# Mutating a nanobody against a Pseudomonas tail fiber assembly protein

The site posed a problem of mixed chemistry. A helix displayed isoleucines and a tryptophan among polar side chains, with a proline-rich loop and an aspartate-bearing loop nearby. A binder had to cover the greasy patches without leaving polar groups buried and unpaired.

The target was a tail fiber assembly protein from Pseudomonas, possibly a single domain of it, and the binder was a nanobody. Every structure, gain, loss and tie described here was a computational estimate, not a measurement.

Target sequence: MSNYAVINIASGIVENIIVWDGSESSGWAPPEGYIAVQSDVAQIGWSYVDGVFSAPPPPEVIPPTPEEILIINQSHQSWLLNQASQQMAPVLVSLQLGDATDEETVVAREWQAYYRSLQLVDLTVSDPAWPAIPG

Starting nanobody: QVQLVESGGGLVQPGGSLRLSCAASGSGSPPDIMGWYRQAPGEQRESVASMFINGSTEYADSVKGRFTISRDNAKNTVALQMNSLKPEDTAVYYCHADEKISTEYYRYWGQGTQVTVSS

Numbering runs sequentially along each chain, without an antibody scheme. All mutations were in the binder, and each mutant was built on the running best and compared with it.

## 1. P30E+N54S

Pro30 in CDR1 lay against target Trp79, and Asn54 in CDR2 touched Ser75 and Ser78 on the same helix. The mutant ranked lower. It could not be placed reliably, so its contacts were unknown. Glutamate may have been a poor substitute for proline's nonpolar ring beside an indole.

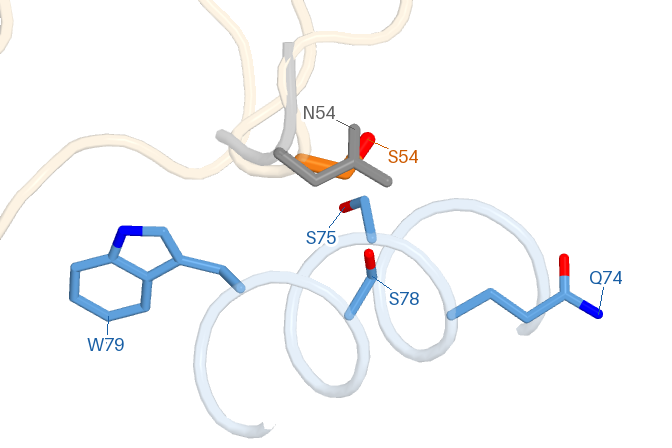
N54S overlaid on the earlier pose near target Ser75 and Ser78, with the old side chain gray, the new one orange and target residues blue. These views use one predicted model apiece and draw its polar contacts as dashes; the text counts only contacts that most of the models share.

## 2. I53S+N54D

In CDR2, Ile53 packed against target Ser75 and Trp79, next to Asn54 and its serine contacts. The predicted effect was negative, and no dependable pose emerged. Losing hydrophobic bulk while adding a charge plausibly made this loop costlier to bury.

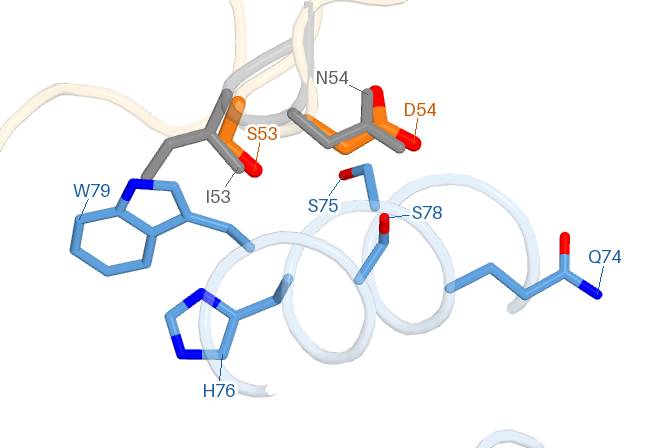
I53S and N54D overlaid on the earlier pose near target Ser75, Ser78 and Trp79.

## 3. I53F+E104M

Ile53 met the target helix at Ser75 and Trp79, while Glu104 in CDR3 rested on target Val61. The pair was predicted to impair binding and left the pose uncertain. Both replacements were hydrophobic, so greasiness alone was apparently insufficient. Phenylalanine may have fitted badly in the space isoleucine had filled.

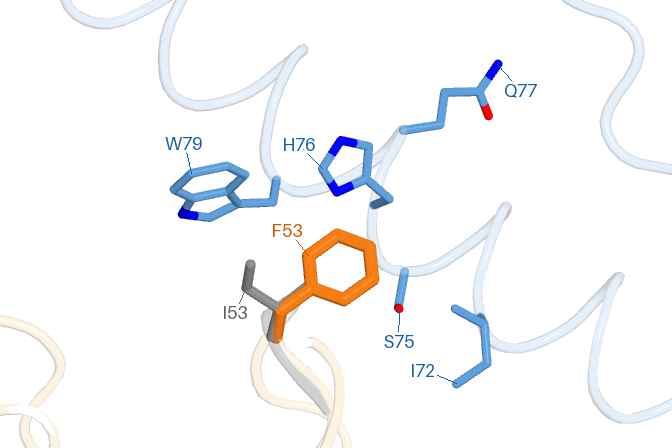
I53F overlaid on the earlier pose near target Ser75, His76 and Trp79.

## 4. E104R+R107P

Both positions faced the target's proline-rich loop, with Glu104 on Val61 and Arg107 grazing Pro59 and Glu60. The mutant was inferior by the score and had no trustworthy placement. Either the charge reversal or proline's restriction of the backbone could have disturbed CDR3.

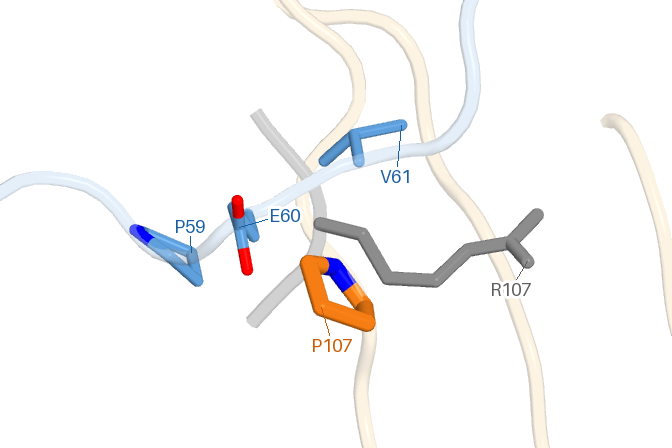
R107P beside target Pro59, Glu60 and Val61.

## 5. Y105G+R107Y

Tyr105 in CDR3 spanned Pro64 in the target loop and Ile72 in the helix, whereas Arg107 only brushed the loop. This mutant ranked lower, with its pose unresolved. Glycine removed a ring that had linked two parts of the site, a likely cost, though R107Y could also have contributed.

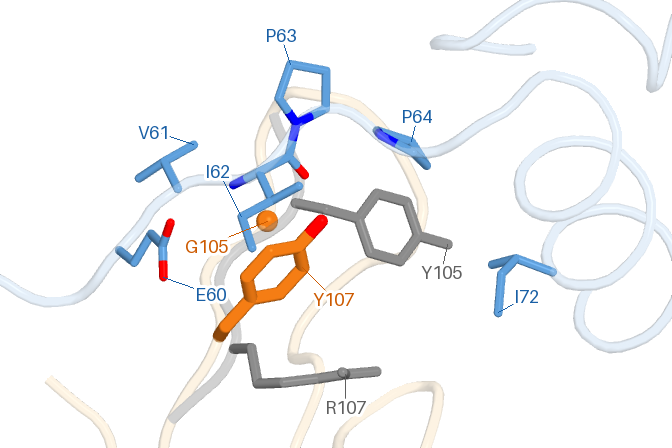
Y105G and R107Y overlaid on the earlier pose near target Glu60, Pro64 and Ile72.

## 6. F52S+Y106L

Phe52 in CDR2 covered target Ile71, Ile72 and Ser75, and Tyr106 in CDR3 leaned on target Val61. The mutations were predicted to impair binding. No convincing complex was obtained, but serine was probably too small and polar to cover the isoleucines.

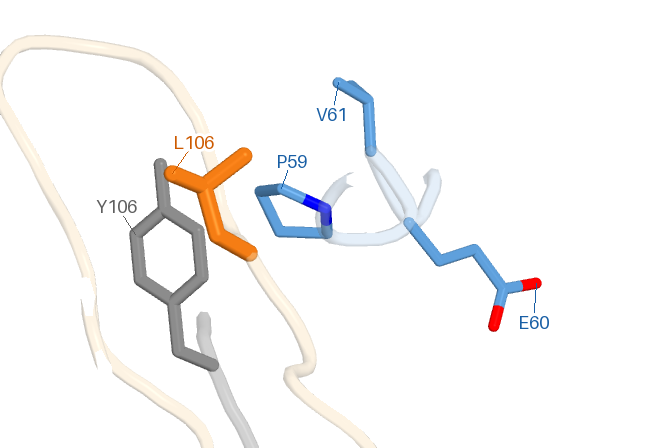
Y106L beside target Pro59, Glu60 and Val61.

## 7. N54Q+S102N

Asn54 sat against target Ser75 and Ser78, and Ser102 in CDR3 scarcely reached target Asp127. The predicted effect was negative. Both mutations lengthened a polar side chain without adding charge, and with no reliable pose the loss went unexplained.

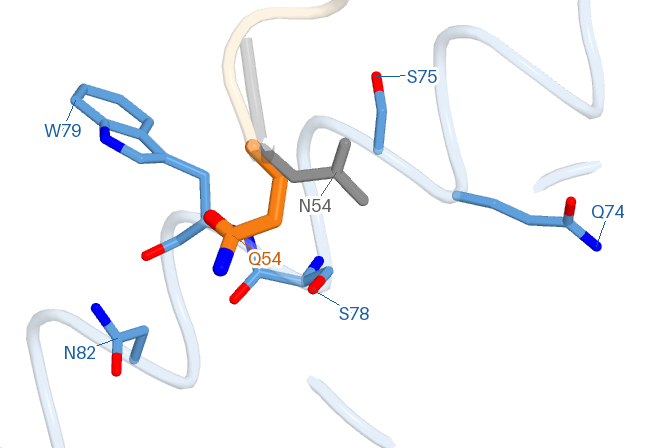
N54Q overlaid on the earlier pose near target Ser75, Ser78 and Asn82.

## 8. F52R+Y106F

The ring of Phe52 lay over the target's isoleucine pair, and that of Tyr106 over Val61. By the score, the mutant was inferior, and its placement was doubtful. Position 106 lost only a hydroxyl, so a charged arginine on the hydrophobic patch seemed the likelier cause.

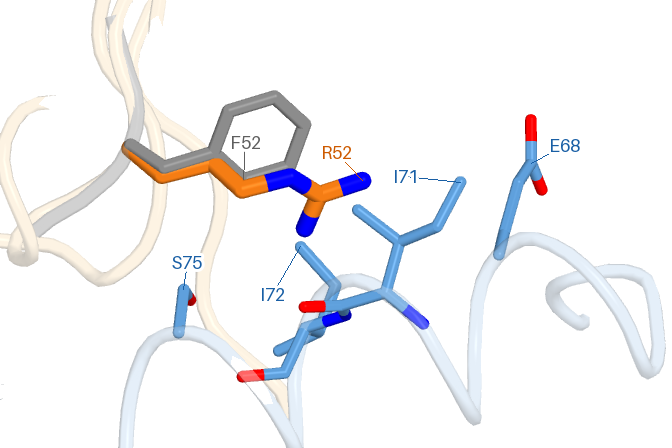
F52R overlaid on the earlier pose near target Glu68, Ile71 and Ile72.

## 9. I53F+T103G

Ile53 contacted target Ser75 and Trp79, and Thr103 in CDR3 pressed against target Asp127. The mutant ranked lower and gave no credible pose. Phenylalanine at 53 had now lost alongside different partners, which cast suspicion on it without isolating its effect.

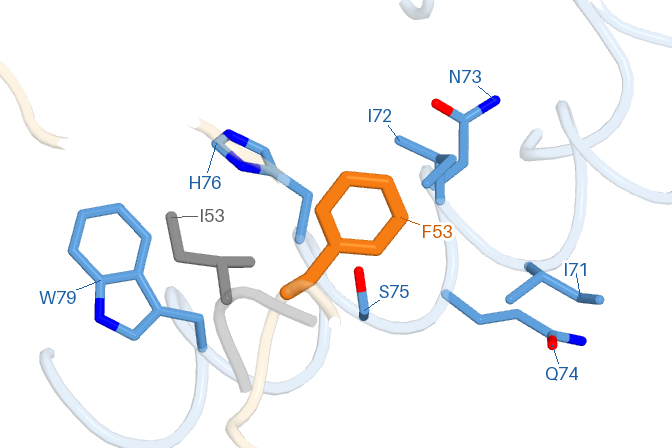
I53F overlaid on the earlier pose near target Ile72, Ser75 and Trp79.

## 10. F52Y+T103G

Phe52 packed on target Ile71, Ile72 and Ser75, while Thr103 met target Asp127. The predicted effect was strongly positive, and the mutant became the running best.

Tyr52 kept the same partners, Gly103 only skimmed target Ser126 and Asp127, and framework Gln3 gained contact with target Gly45. Tyrosine preserved the aromatic cover with a more polar edge, and glycine may have let CDR3 settle more comfortably. T103G had also appeared in a losing mutant, so neither mutation could take sole credit.

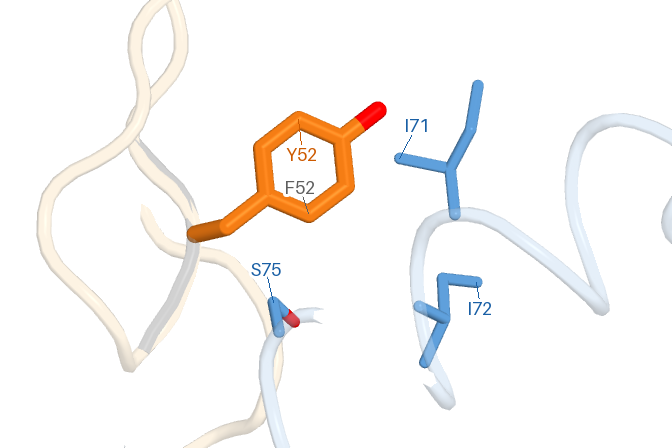
F52Y against target Ile71, Ile72 and Ser75, with the old binder overlaid on the new pose.

## 11. I33L+D98S

Ile33 in CDR1 packed on target Ile72, and Asp98 in CDR3 lightly touched target Ile62. The mutant was inferior by the score.

Leu33 made no consistent contact, and Ser98 merely grazed Ile72. Binder Tyr105 gained a hydrogen bond to target Asn73, and Arg107 a salt bridge to target Glu68. However, the binder's Pro30 left Trp79, its Gln3 left Gly45, and its Tyr105 lost a backbone hydrogen bond with Ile62. The new polar links apparently did not repay those losses.

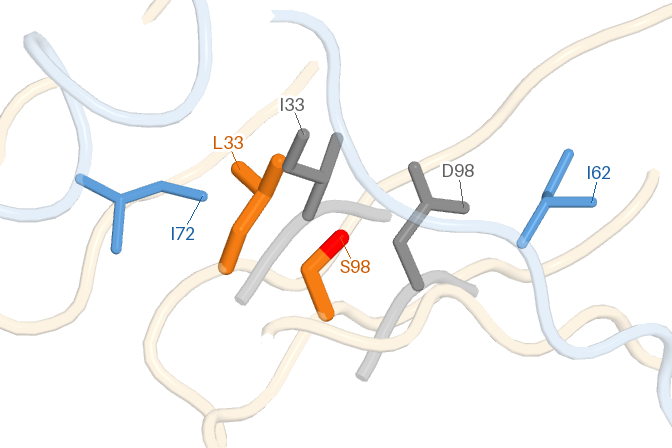
I33L and D98S near target Ile62 and Ile72.

## 12. I53L+R107V

Ile53 had rested against the target helix. In the running best, Arg107 made a backbone-to-backbone hydrogen bond with target Glu60 and packed on Ile62. The pair was predicted to impair binding.

The pose shifted. Leu53 packed on target His76 and Trp79, and both it and Asn54 hydrogen-bonded to target Ser75. Val107 touched target Val61 but lacked the Glu60 bond, and binder Lys100 lost its salt bridge to Asp127. Gains along the helix seemed to come at the expense of CDR3's hold.

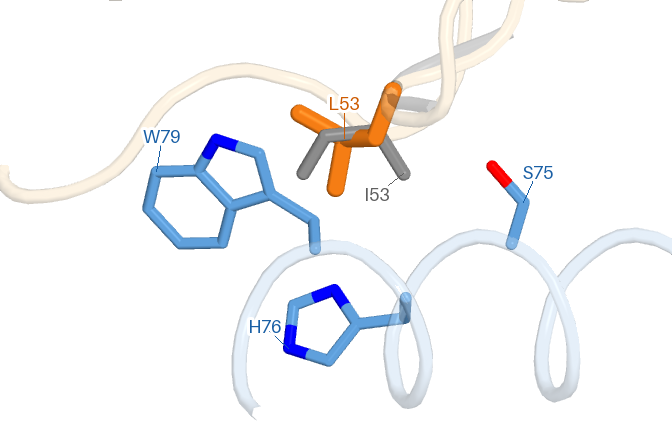
I53L near target Ser75, His76 and Trp79, with the old binder overlaid on the new pose.

## 13. D32S+G103M

Asp32 in CDR1 lay on target Ile72, and Gly103 hovered near target Ser126 and Asp127. The predicted effect was about neutral, and the running best was retained. Ser32 nearly lost contact with Ile72, while Met103 packed on Asp127. The mutations may have offset each other, or both may have mattered little.

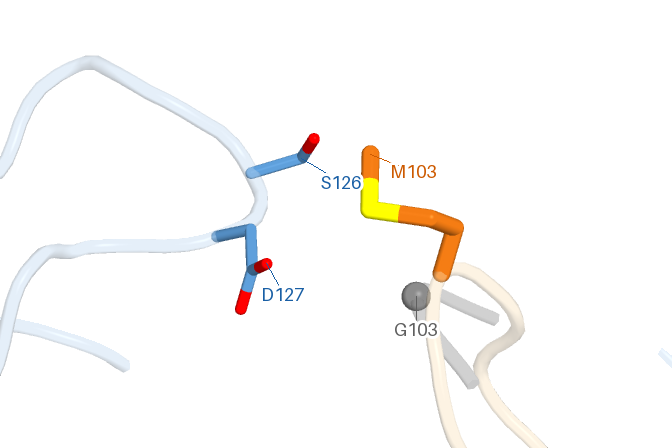
G103M beside target Ser126 and Asp127.

## 14. D32L+K100R

Asp32 held a carboxylate against target Ile72. Lys100 in CDR3 formed a salt bridge with target Asp127 and a hydrogen bond to the Ser126 backbone. The mutant was predicted to improve binding and became the running best.

Leu32 packed on target Ile72 and His76. Arg100 gave up lysine's partners, instead hydrogen-bonding to target Asn73 and His76 and packing on Pro128. Binder Gly103 gained a backbone hydrogen bond to Asp127, and Tyr105 reached Ser126. Leucine probably suited the nonpolar surface better, and arginine's broad guanidinium could link several polar groups, though their contributions were not separated.

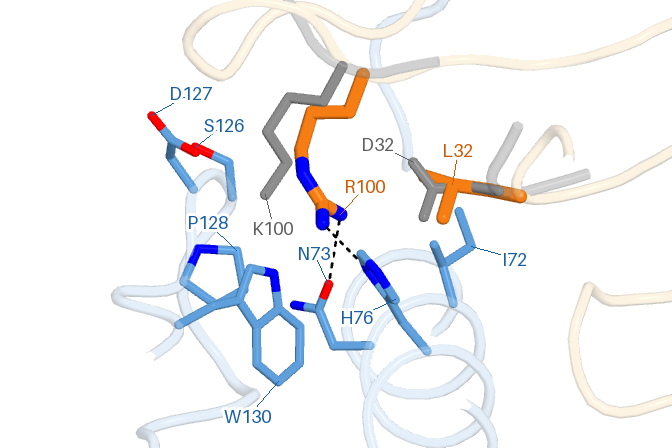
D32L and K100R among target Ile72, Asn73, His76, Asp127 and Pro128.

## 15. Y105L+R107D

Tyr105 packed on target Ile62, Pro64, Ile72 and Ser126, and hydrogen-bonded to the backbones of Ile62 and Ser126. Arg107 paired with the backbone of target Glu60 and touched Ile62. The mutant ranked far lower.

The pose moved, leaving Leu105 in faint contact with Pro64 and Ile72, and Asp107 with Val61. Binder Arg100 lost its bond to His76, and Gly103 its bond to Asp127. Leucine lacked tyrosine's reach and hydroxyl, and aspartate may have been repelled by target Glu60. Either could have loosened the backbone pairing.

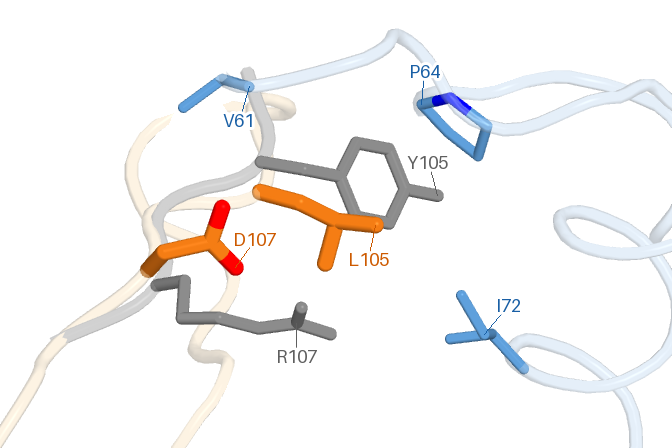
Y105L and R107D near target Val61, Pro64 and Ile72, with the old binder overlaid on the new pose.

## The best design

Mutant 14 was the overall best, carrying D32L+F52Y+K100R+T103G. It ranked far higher than the starting nanobody, with moderate confidence in its predicted interface.

Final nanobody: QVQLVESGGGLVQPGGSLRLSCAASGSGSPPLIMGWYRQAPGEQRESVASMYINGSTEYADSVKGRFTISRDNAKNTVALQMNSLKPEDTAVYYCHADERISGEYYRYWGQGTQVTVSS

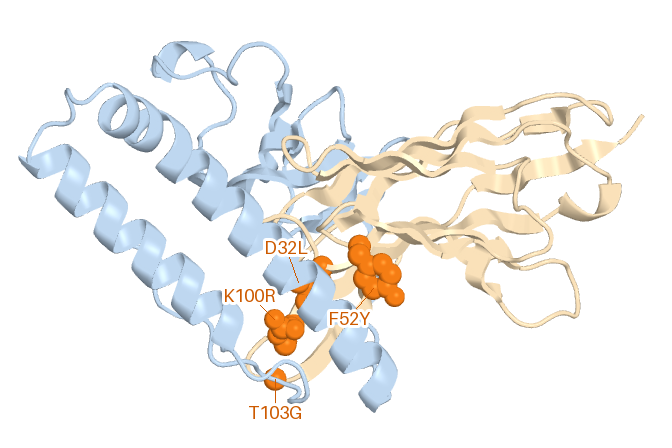
The whole final complex, with the target pale blue, the binder pale orange and side chains that differ from the start as orange spheres.

## What the predictions favored

On the target helix, the predictions favored nonpolar cover for Ile71, Ile72 and Trp79. The binder supplied it with an aromatic tyrosine at 52, leucine at 32, isoleucines at 33 and 53, and proline at 30. Polar partners suited the rest of the helix, with binder Asn54 against the serines and Arg100 bonded to Asn73 and His76. A salt bridge to target Asp127 appeared dispensable.

Along the target's proline-rich loop, the favored arrangement was backbone pairing, binder Tyr105 with Ile62 and Arg107 with Glu60, while Tyr106 and Tyr108 covered Val61 and Pro59. Tyr105 also tied that loop to the helix and to Ser126. Glycine served at binder position 103, although a mutant with methionine there ranked about the same.

The predictions disfavored mutants with serine or arginine at 52, a smaller side chain at 105, or any of the replacements tried at 53, 54 and 107. Because the mutations came in pairs, these cautions applied to combinations and remained inferences for any single residue.